Nanobody substitutions against a T9SS type A sorting domain

A strand isoleucine, offering both a greasy side chain and a backbone open to hydrogen bonding, was the landmark of this site on a bacterial T9SS type A sorting domain-containing protein. The structures and binding effects described here were all computed, and none was measured.

Target: MVWKRALSDFGITSVNQINDEIPSGFELKQNYPNPFNPSTSIQFSVQSSRYVSLKVYDVVGREIATLVNNELPAGSYKYDFDGSKLSSGIYFYRLISGSFSEIKKMALIK

Starting nanobody: QVQLQESGGGLVQAGGSLRLSCAASGSISSNDYIGWYRQAPGKQREFVAISVNGNTAYAGSVKGRFTISRDNAKNTVYLQMNSLEPEDTAVYYCNVFEDLRLYWGQGTQVTVSA

Computed backbone of the complex, before any changes:
Amino acid sequence: MVWKRALSDFGITSVNQINDEIPSGFELKQNYPNPFNPSTSIQFSVQSSRYVSLKVYDVVGREIATLVNNELPAGSYKYDFDGSKLSSGIYFYRLISGSFSEIKKMALIK
Amino acid sequence: QVQLQESGGGLVQAGGSLRLSCAASGSISSNDYIGWYRQAPGKQREFVAISVNGNTAYAGSVKGRFTISRDNAKNTVYLQMNSLEPEDTAVYYCNVFEDLRLYWGQGTQVTVSA
Repeated sequence: MVWKRALSDFGITSVNQINDEIPSGFELKQNYPNPFNPSTSIQFSVQSSRYVSLKVYDVVGREIATLVNNELPAGSYKYDFDGSKLSSGIYFYRLISGSFSEIKKMALIK
Repeated sequence: QVQLQESGGGLVQAGGSLRLSCAASGSISSNDYIGWYRQAPGKQREFVAISVNGNTAYAGSVKGRFTISRDNAKNTVYLQMNSLEPEDTAVYYCNVFEDLRLYWGQGTQVTVSA
């Protein structure tokens, strides 16, 4: 039996675990839909229980949102991102966990 | 690595038109994101227009007046600006996304006099 901790043990209420499977590695997926208006889903996976940072930036590198900034158990996750208060434009989201770091872009078209 | 150079800025009276060009050093035909942003003195750089896979979006303040386009054969991005207002005065920057990087031009000044 693979040991998994509930998200509530980490004080997390805004990110949702997709299933019980332990991913083969860390991954940051392209958001869907993309382009989006005004909401999109960002999915990622965590191979081992670890501190996770998922943040959104604008085109000049200003941090505009912190979506995840806490320890997560191994698993696959999604975060429903709401861009209703943002201008149309290109935004970036970056997942950092230990040595893993990936960044992707998303387009808000209202 | 892509280098971008904007041109076509200048001084224009309110109600006038300008067409900005953004020449790319390499092919942009594979780029699904192109955009224009602007920065007025003392303000943060702000969104003006984007084209994503042929879908366009504009800032509310420029919608109906500005048009983004591209000519892939010339590796050039355009911003047609009509019915200019003094509030459009800014340095205009183009950008493209390539190789997981966002590339910016050096900017071109647009000044709209009353």

Numbering runs sequentially along each chain, without an antibody scheme. That isoleucine, target I90, lay against binder Y33 of CDR1 and made a backbone hydrogen bond with framework Y37. Binder I50, V52 and A57 in CDR2 gathered around target I109, while F97 and L102 in CDR3 met target F92. Each mutant was built on and compared with the best design so far, called the reference.

1. Y33→G + I50→D + N55→S lowered computed binding and left no reliable pose. Binder Y33 had covered target I90, K105 and A107 and hydrogen-bonded to N34, while I50 had rested on target G89 and I109. Removing a ring and putting a charge on a nonpolar patch could each have hurt.

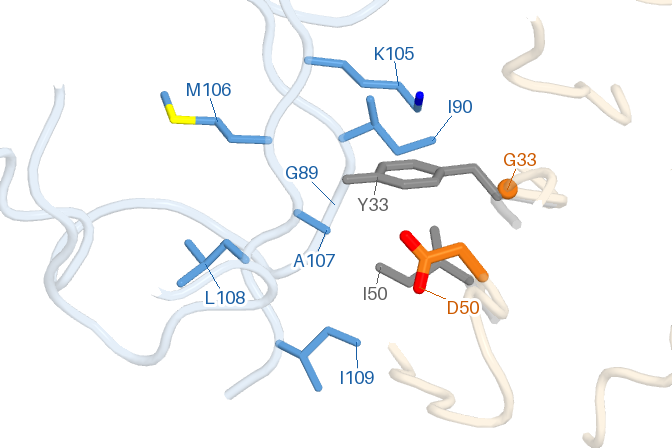
I50→D and Y33→G overlaid on the earlier pose near target G89, I90, K105 and I109, with old side chains gray, new ones orange and target residues blue. Dashes in these pictures mark polar contacts in a single prediction; a bond that most other predictions lack is treated as absent in the text.

2. F97→G + E98→L in CDR3 was favored by the calculation and became the reference. Binder F97 had leaned on target F92 and K105, whereas G97 and L98 only grazed K105. The backbone of binder D99 gained a hydrogen bond to that lysine, although V52 lost target A107. Perhaps the loop settled better without the bulky ring, but neither substitution was tested alone.

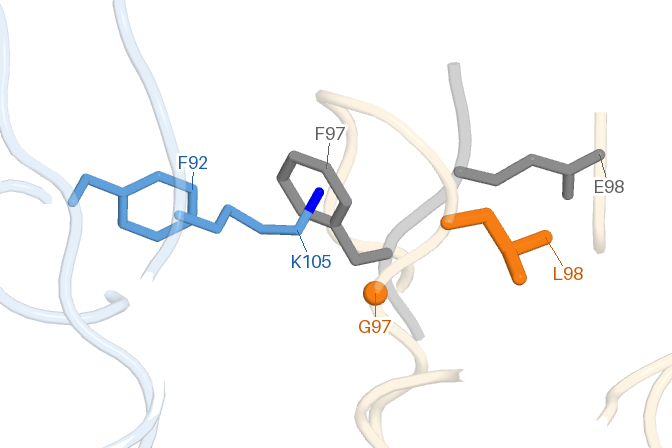
F97→G and E98→L beside target F92 and K105.

3. With I50→F + L100→V, computed binding fell sharply, and the complex could not be placed with confidence. Binder I50 had fitted against target G89, I90 and I109, while L100 had been only loosely engaged. A ring too large for the space at 50 seemed the likelier cause.

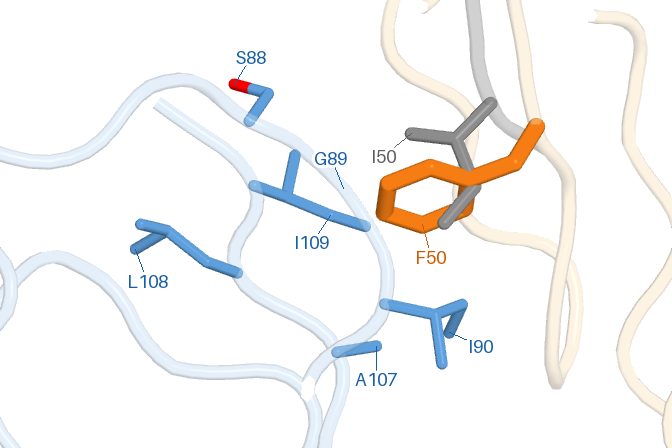
I50→F near target G89, I90 and I109.

4. T56→S + L100→I left computed binding about level, so the reference stayed. Either residue at binder position 56 just brushed target I109. Binder I100 sat more firmly on target I103 than leucine had, with no evident benefit.

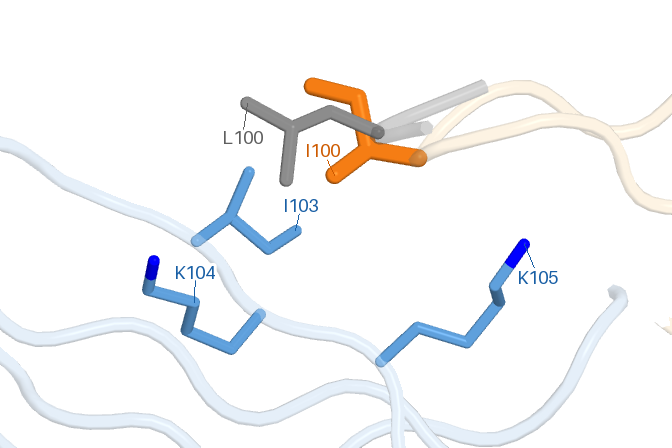
L100→I beside target I103, K104 and K105.

5. L100→E raised computed binding and was carried forward. Where leucine had skimmed target I103, K104 and K105, the glutamate lay along K104 and hydrogen-bonded to the K105 backbone. This single substitution suggested that the lysine-bearing strand suited an acidic hydrogen-bond acceptor better than a hydrocarbon.

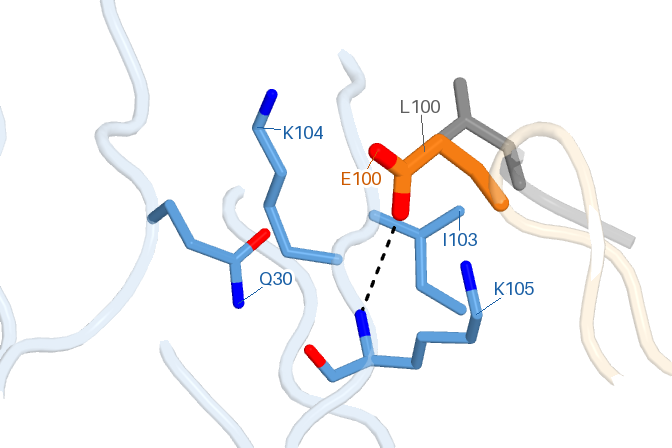
L100→E beside target I103, K104 and K105.

6. The calculation strongly disfavored Y33→G + E100→Y. No dependable pose emerged. The pair removed both the binder's ring over target I90 and K105 through A107 and the glutamate that had held the K105 backbone, so the blame could not be divided.

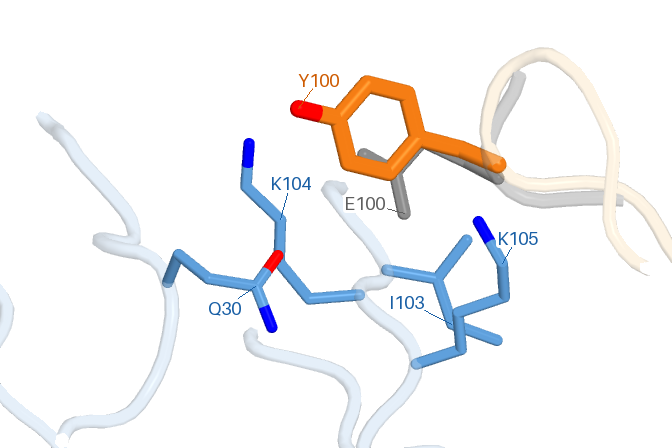
E100→Y superimposed on the earlier pose near target I103, K104 and K105.

7. Computed binding went down with V52→A + T56→R in CDR2. Binder V52 had pressed against target I109, but alanine only grazed it, along with P35 and A107. Binder R56 stayed as peripheral as threonine, which pointed toward the shortened side chain at 52.

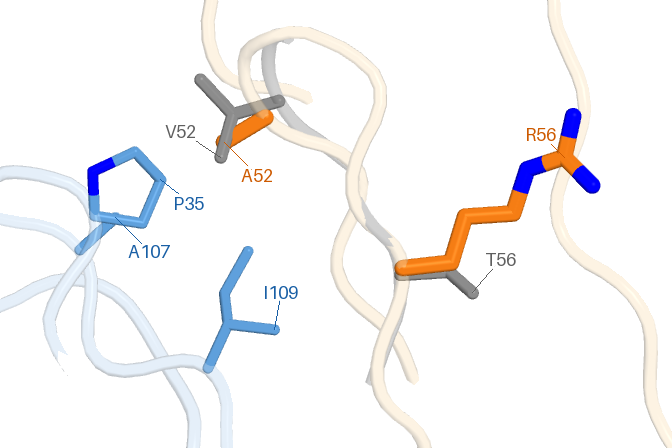
V52→A and T56→R near target P35, A107 and I109.

8. Y33→Q + A57→H + E100→Y brought a large drop in computed binding, with no trustworthy pose. Besides replacing the binder's ring at 33 and acid at 100, it put histidine where little A57 had met target I109. Crowding there was possible but unproven.

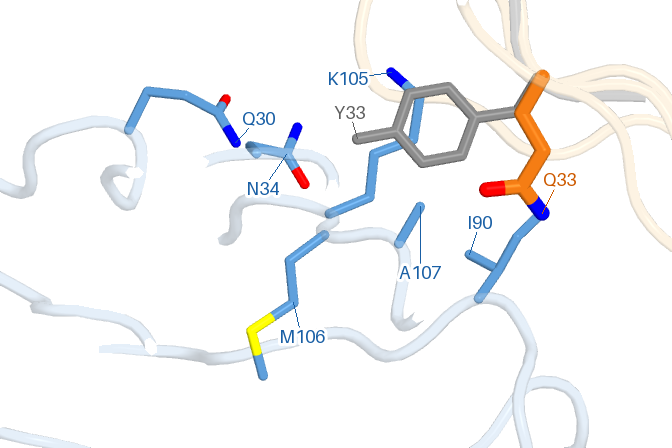
Y33→Q overlaid on the earlier pose near target N34, I90, K105 and A107.

9. T56→S + L98→S + L102→V was disfavored by the calculation. Binder L102 had spanned target V59, I90 and F92, and the shorter valine reached only F92. Binder E100, though unchanged, lost its hold on target K104 and K105. Positions 56 and 98 had had little contact to lose, so a thinner hydrophobic patch and a shifted CDR3 were plausible causes.

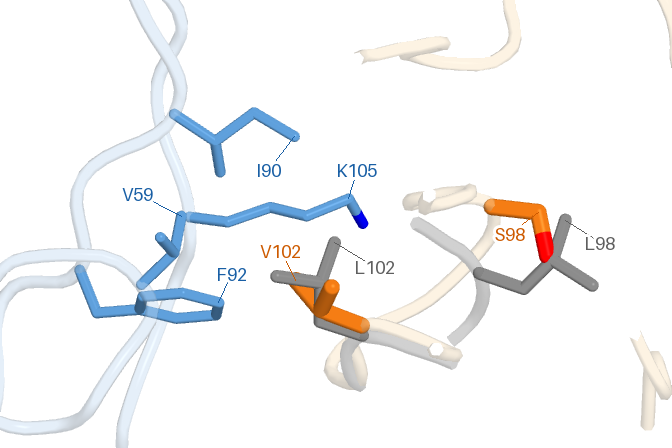
L102→V and L98→S near target V59, I90, F92 and K105.

10. For I50→Y + L98→D + R101→W, computed binding went far down and the pose became uncertain. Binder L98 had hardly reached target K105, and R101 had had no stable partner. Suspicion again fell on a ring replacing I50 against target G89, I90 and I109, though the CDR3 substitutions could have disturbed that loop.

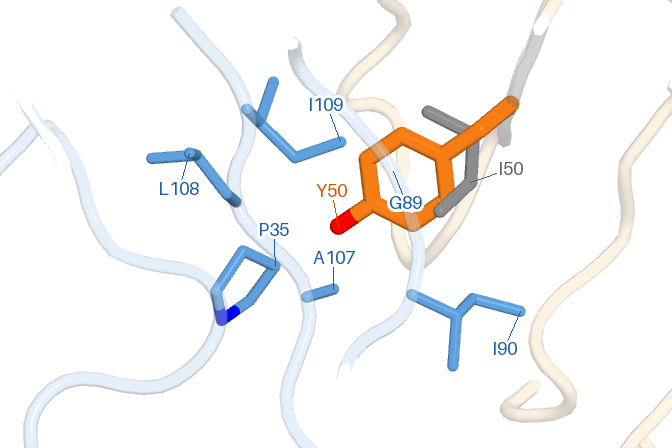
I50→Y set onto the earlier pose near target G89, I90 and I109.

11. Y33→Q + I50→W was also heavily disfavored by the calculation. Both original binder residues had touched target I90, and without them no convincing pose was found. Tryptophan fitted the pattern of poorly tolerated rings at 50, although each had come with other substitutions.

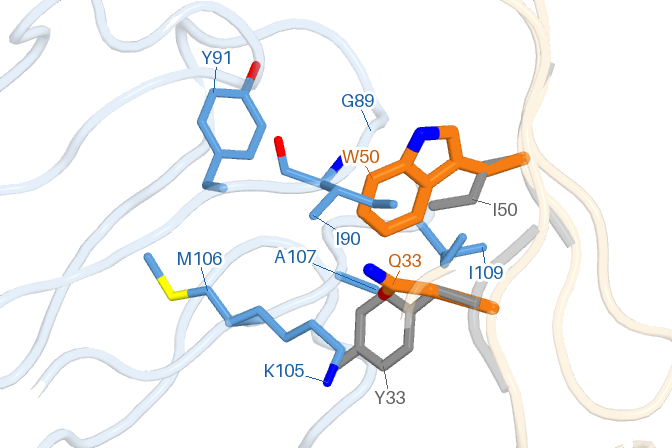
Y33→Q and I50→W overlaid on the earlier pose near target G89, I90, K105 and I109.

12. Y33→S made little difference to computed binding and was not kept. Serine still touched target I90 but gave up the N34 hydrogen bond and the contacts with K105, M106 and A107. The tyrosine was evidently dispensable, so its loss alone was a weak explanation for the earlier drops with glycine or glutamine.

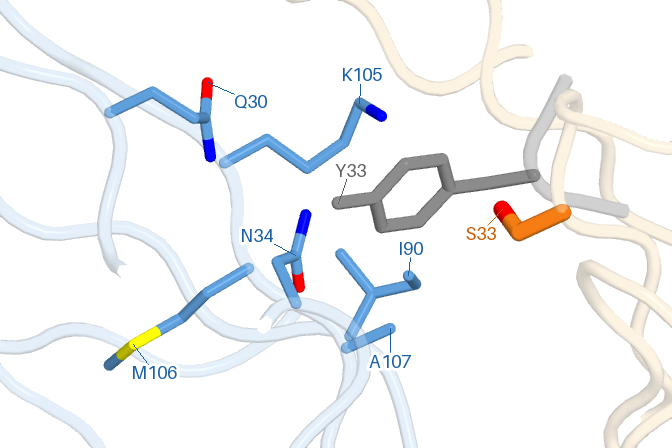
Y33→S near target N34, I90, K105 and A107.

13. V52→Y + N55→V + E100→M sent computed binding down. Binder Y52 moved from target I109 to P35, while V55 kept the I109 contact. Binder M100 settled on target I103, giving up K104 and the K105 hydrogen bond, and binder Y33 and R45 lost target M106 and V60, respectively. Losing the glutamate probably contributed, given its earlier benefit.

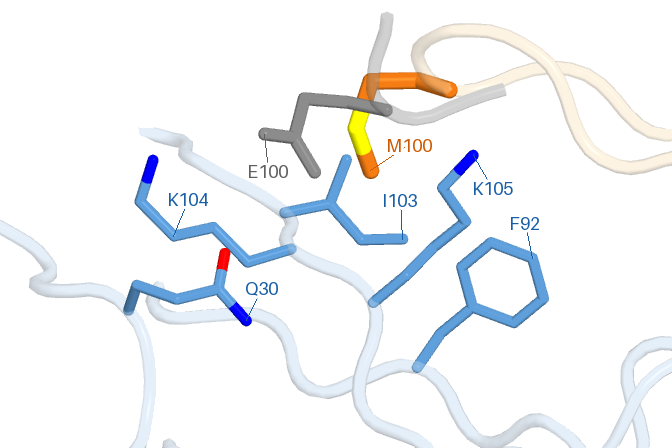
E100→M beside target I103, K104 and K105.

14. Computed binding went up with Y33→W + N55→R, which became the reference. Binder W33 covered target N34, I90, K105, M106 and A107 without the tyrosine's hydrogen bond. Position 55 switched from target I109 to P35, and binder V52 regained target A107. The broader ring and the long arginine may both have improved the fit, but their effects were not separated.

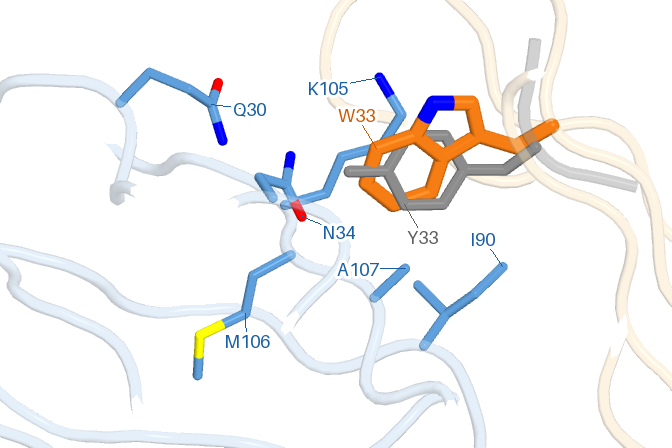
Y33→W against target N34, I90, K105, M106 and A107.

15. D99→E in CDR3 left computed binding essentially unchanged and was set aside. The new residue's backbone hydrogen-bonded to target K105, which aspartate had only brushed in the reference. That bond evidently added little.

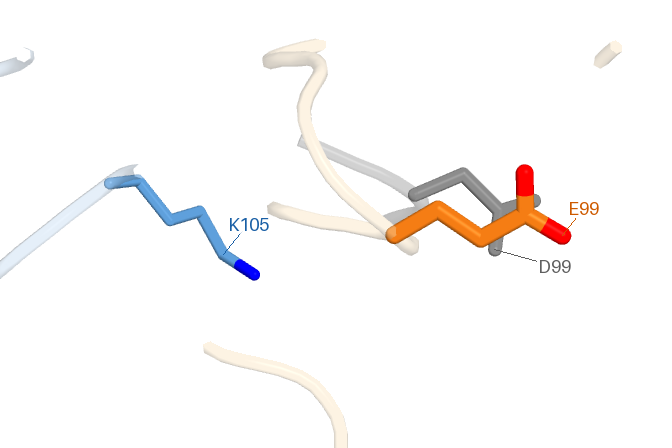
D99→E beside target K105.

16. The calculation favored N53→Q + L98→R + D99→E, and all three were carried forward. Like the residues they replaced, binder Q53 only skimmed target N34 and P35, and R98 and E99 only skimmed target K105. Binder R55 added a contact with target I109, but otherwise the contacts did not explain the gain.

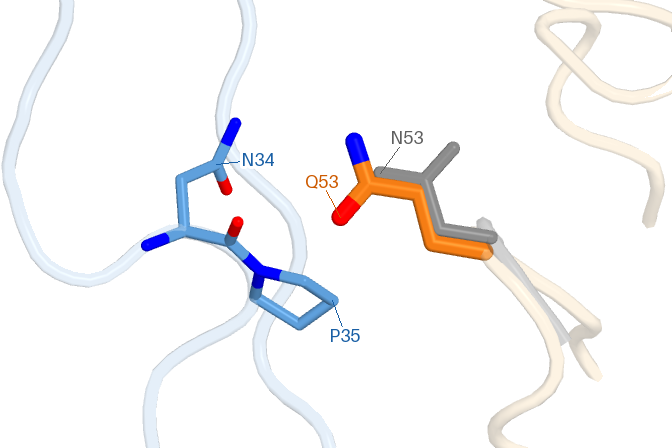
N53→Q near target N34 and P35.

17. R55→Y cut computed binding steeply and left the pose unresolved. Binder R55 had stretched across target P35 and I109. Since asparagine and valine had both allowed a pose, the rigid ring may have fitted badly here, though losing the charge could also have mattered.

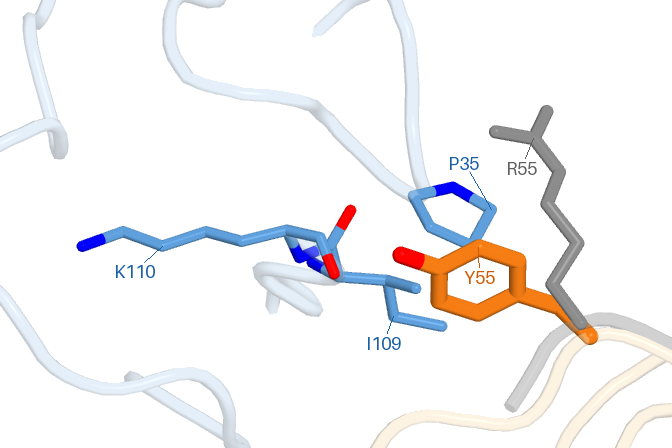
R55→Y superimposed on the earlier pose near target P35, I109 and K110.

18. Under G97→L + E100→Y, computed binding dropped a long way. Binder L97 gained contact with target I90, F92 and K105, and Y100 lay on K104 and K105 without the backbone hydrogen bond. Meanwhile, binder Y37 lost its hydrogen bond to target I90, and I50 lost touch with the same residue. The added bulk may have levered the nanobody off that strand.

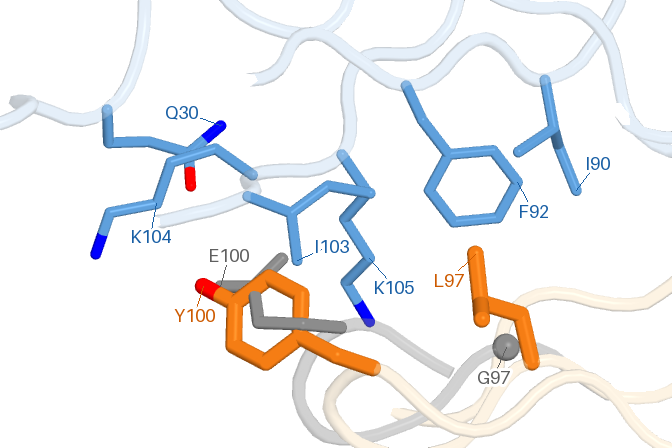
G97→L and E100→Y near target I90, F92, K104 and K105.

The best design was mutant 16, with a confidently modelled interface and computed binding far above the start. It differed from the starting nanobody by Y33→W + N53→Q + N55→R + F97→G + E98→R + D99→E + L100→E.

Final nanobody: QVQLQESGGGLVQAGGSLRLSCAASGSISSNDWIGWYRQAPGKQREFVAISVQGRTAYAGSVKGRFTISRDNAKNTVYLQMNSLEPEDTAVYYCNVGREERLYWGQGTQVTVSA

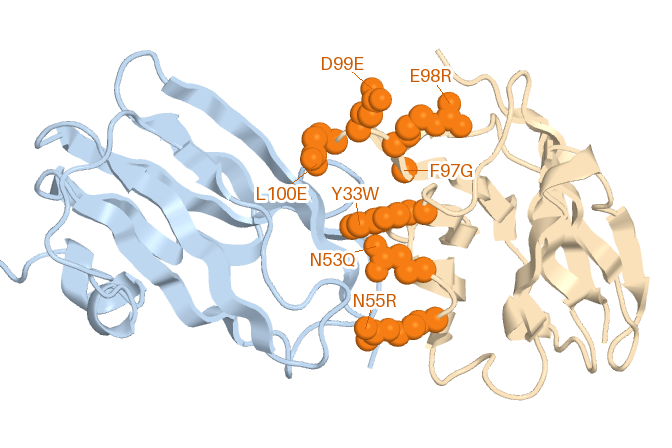
The whole final complex, with the target pale blue, the binder pale orange and side chains that differ from the start as orange spheres.

For this target, the predictions favored close-fitting aliphatic side chains on the hydrophobic surface: binder I50 on target G89, I90 and I109, V52 on P35, A107 and I109, and L102 on V59 and F92. They favored glutamate at binder 100, beside target K104 and the K105 backbone, the one gain traced to a single substitution. Tryptophan at binder 33 with arginine at 55 was favored as a pair, as was glycine at 97 with its neighboring substitution.

The binder's framework supplied the rest, though it was never varied. Y37 hydrogen-bonded to the target I90 backbone and Q44 to target R62, while F47 covered target S88 and G89, and R45 and W104 met target V60 and V59.

The clearest things to avoid, by the calculation, were tyrosine at binder 55 and, on evidence from combined substitutions only, rings or an acid at 50, shorter side chains at 52 or 102, bulk at 97, and tyrosine or methionine at 100. Extra contacts did not reliably raise computed binding, least of all when the hold on target I90 loosened.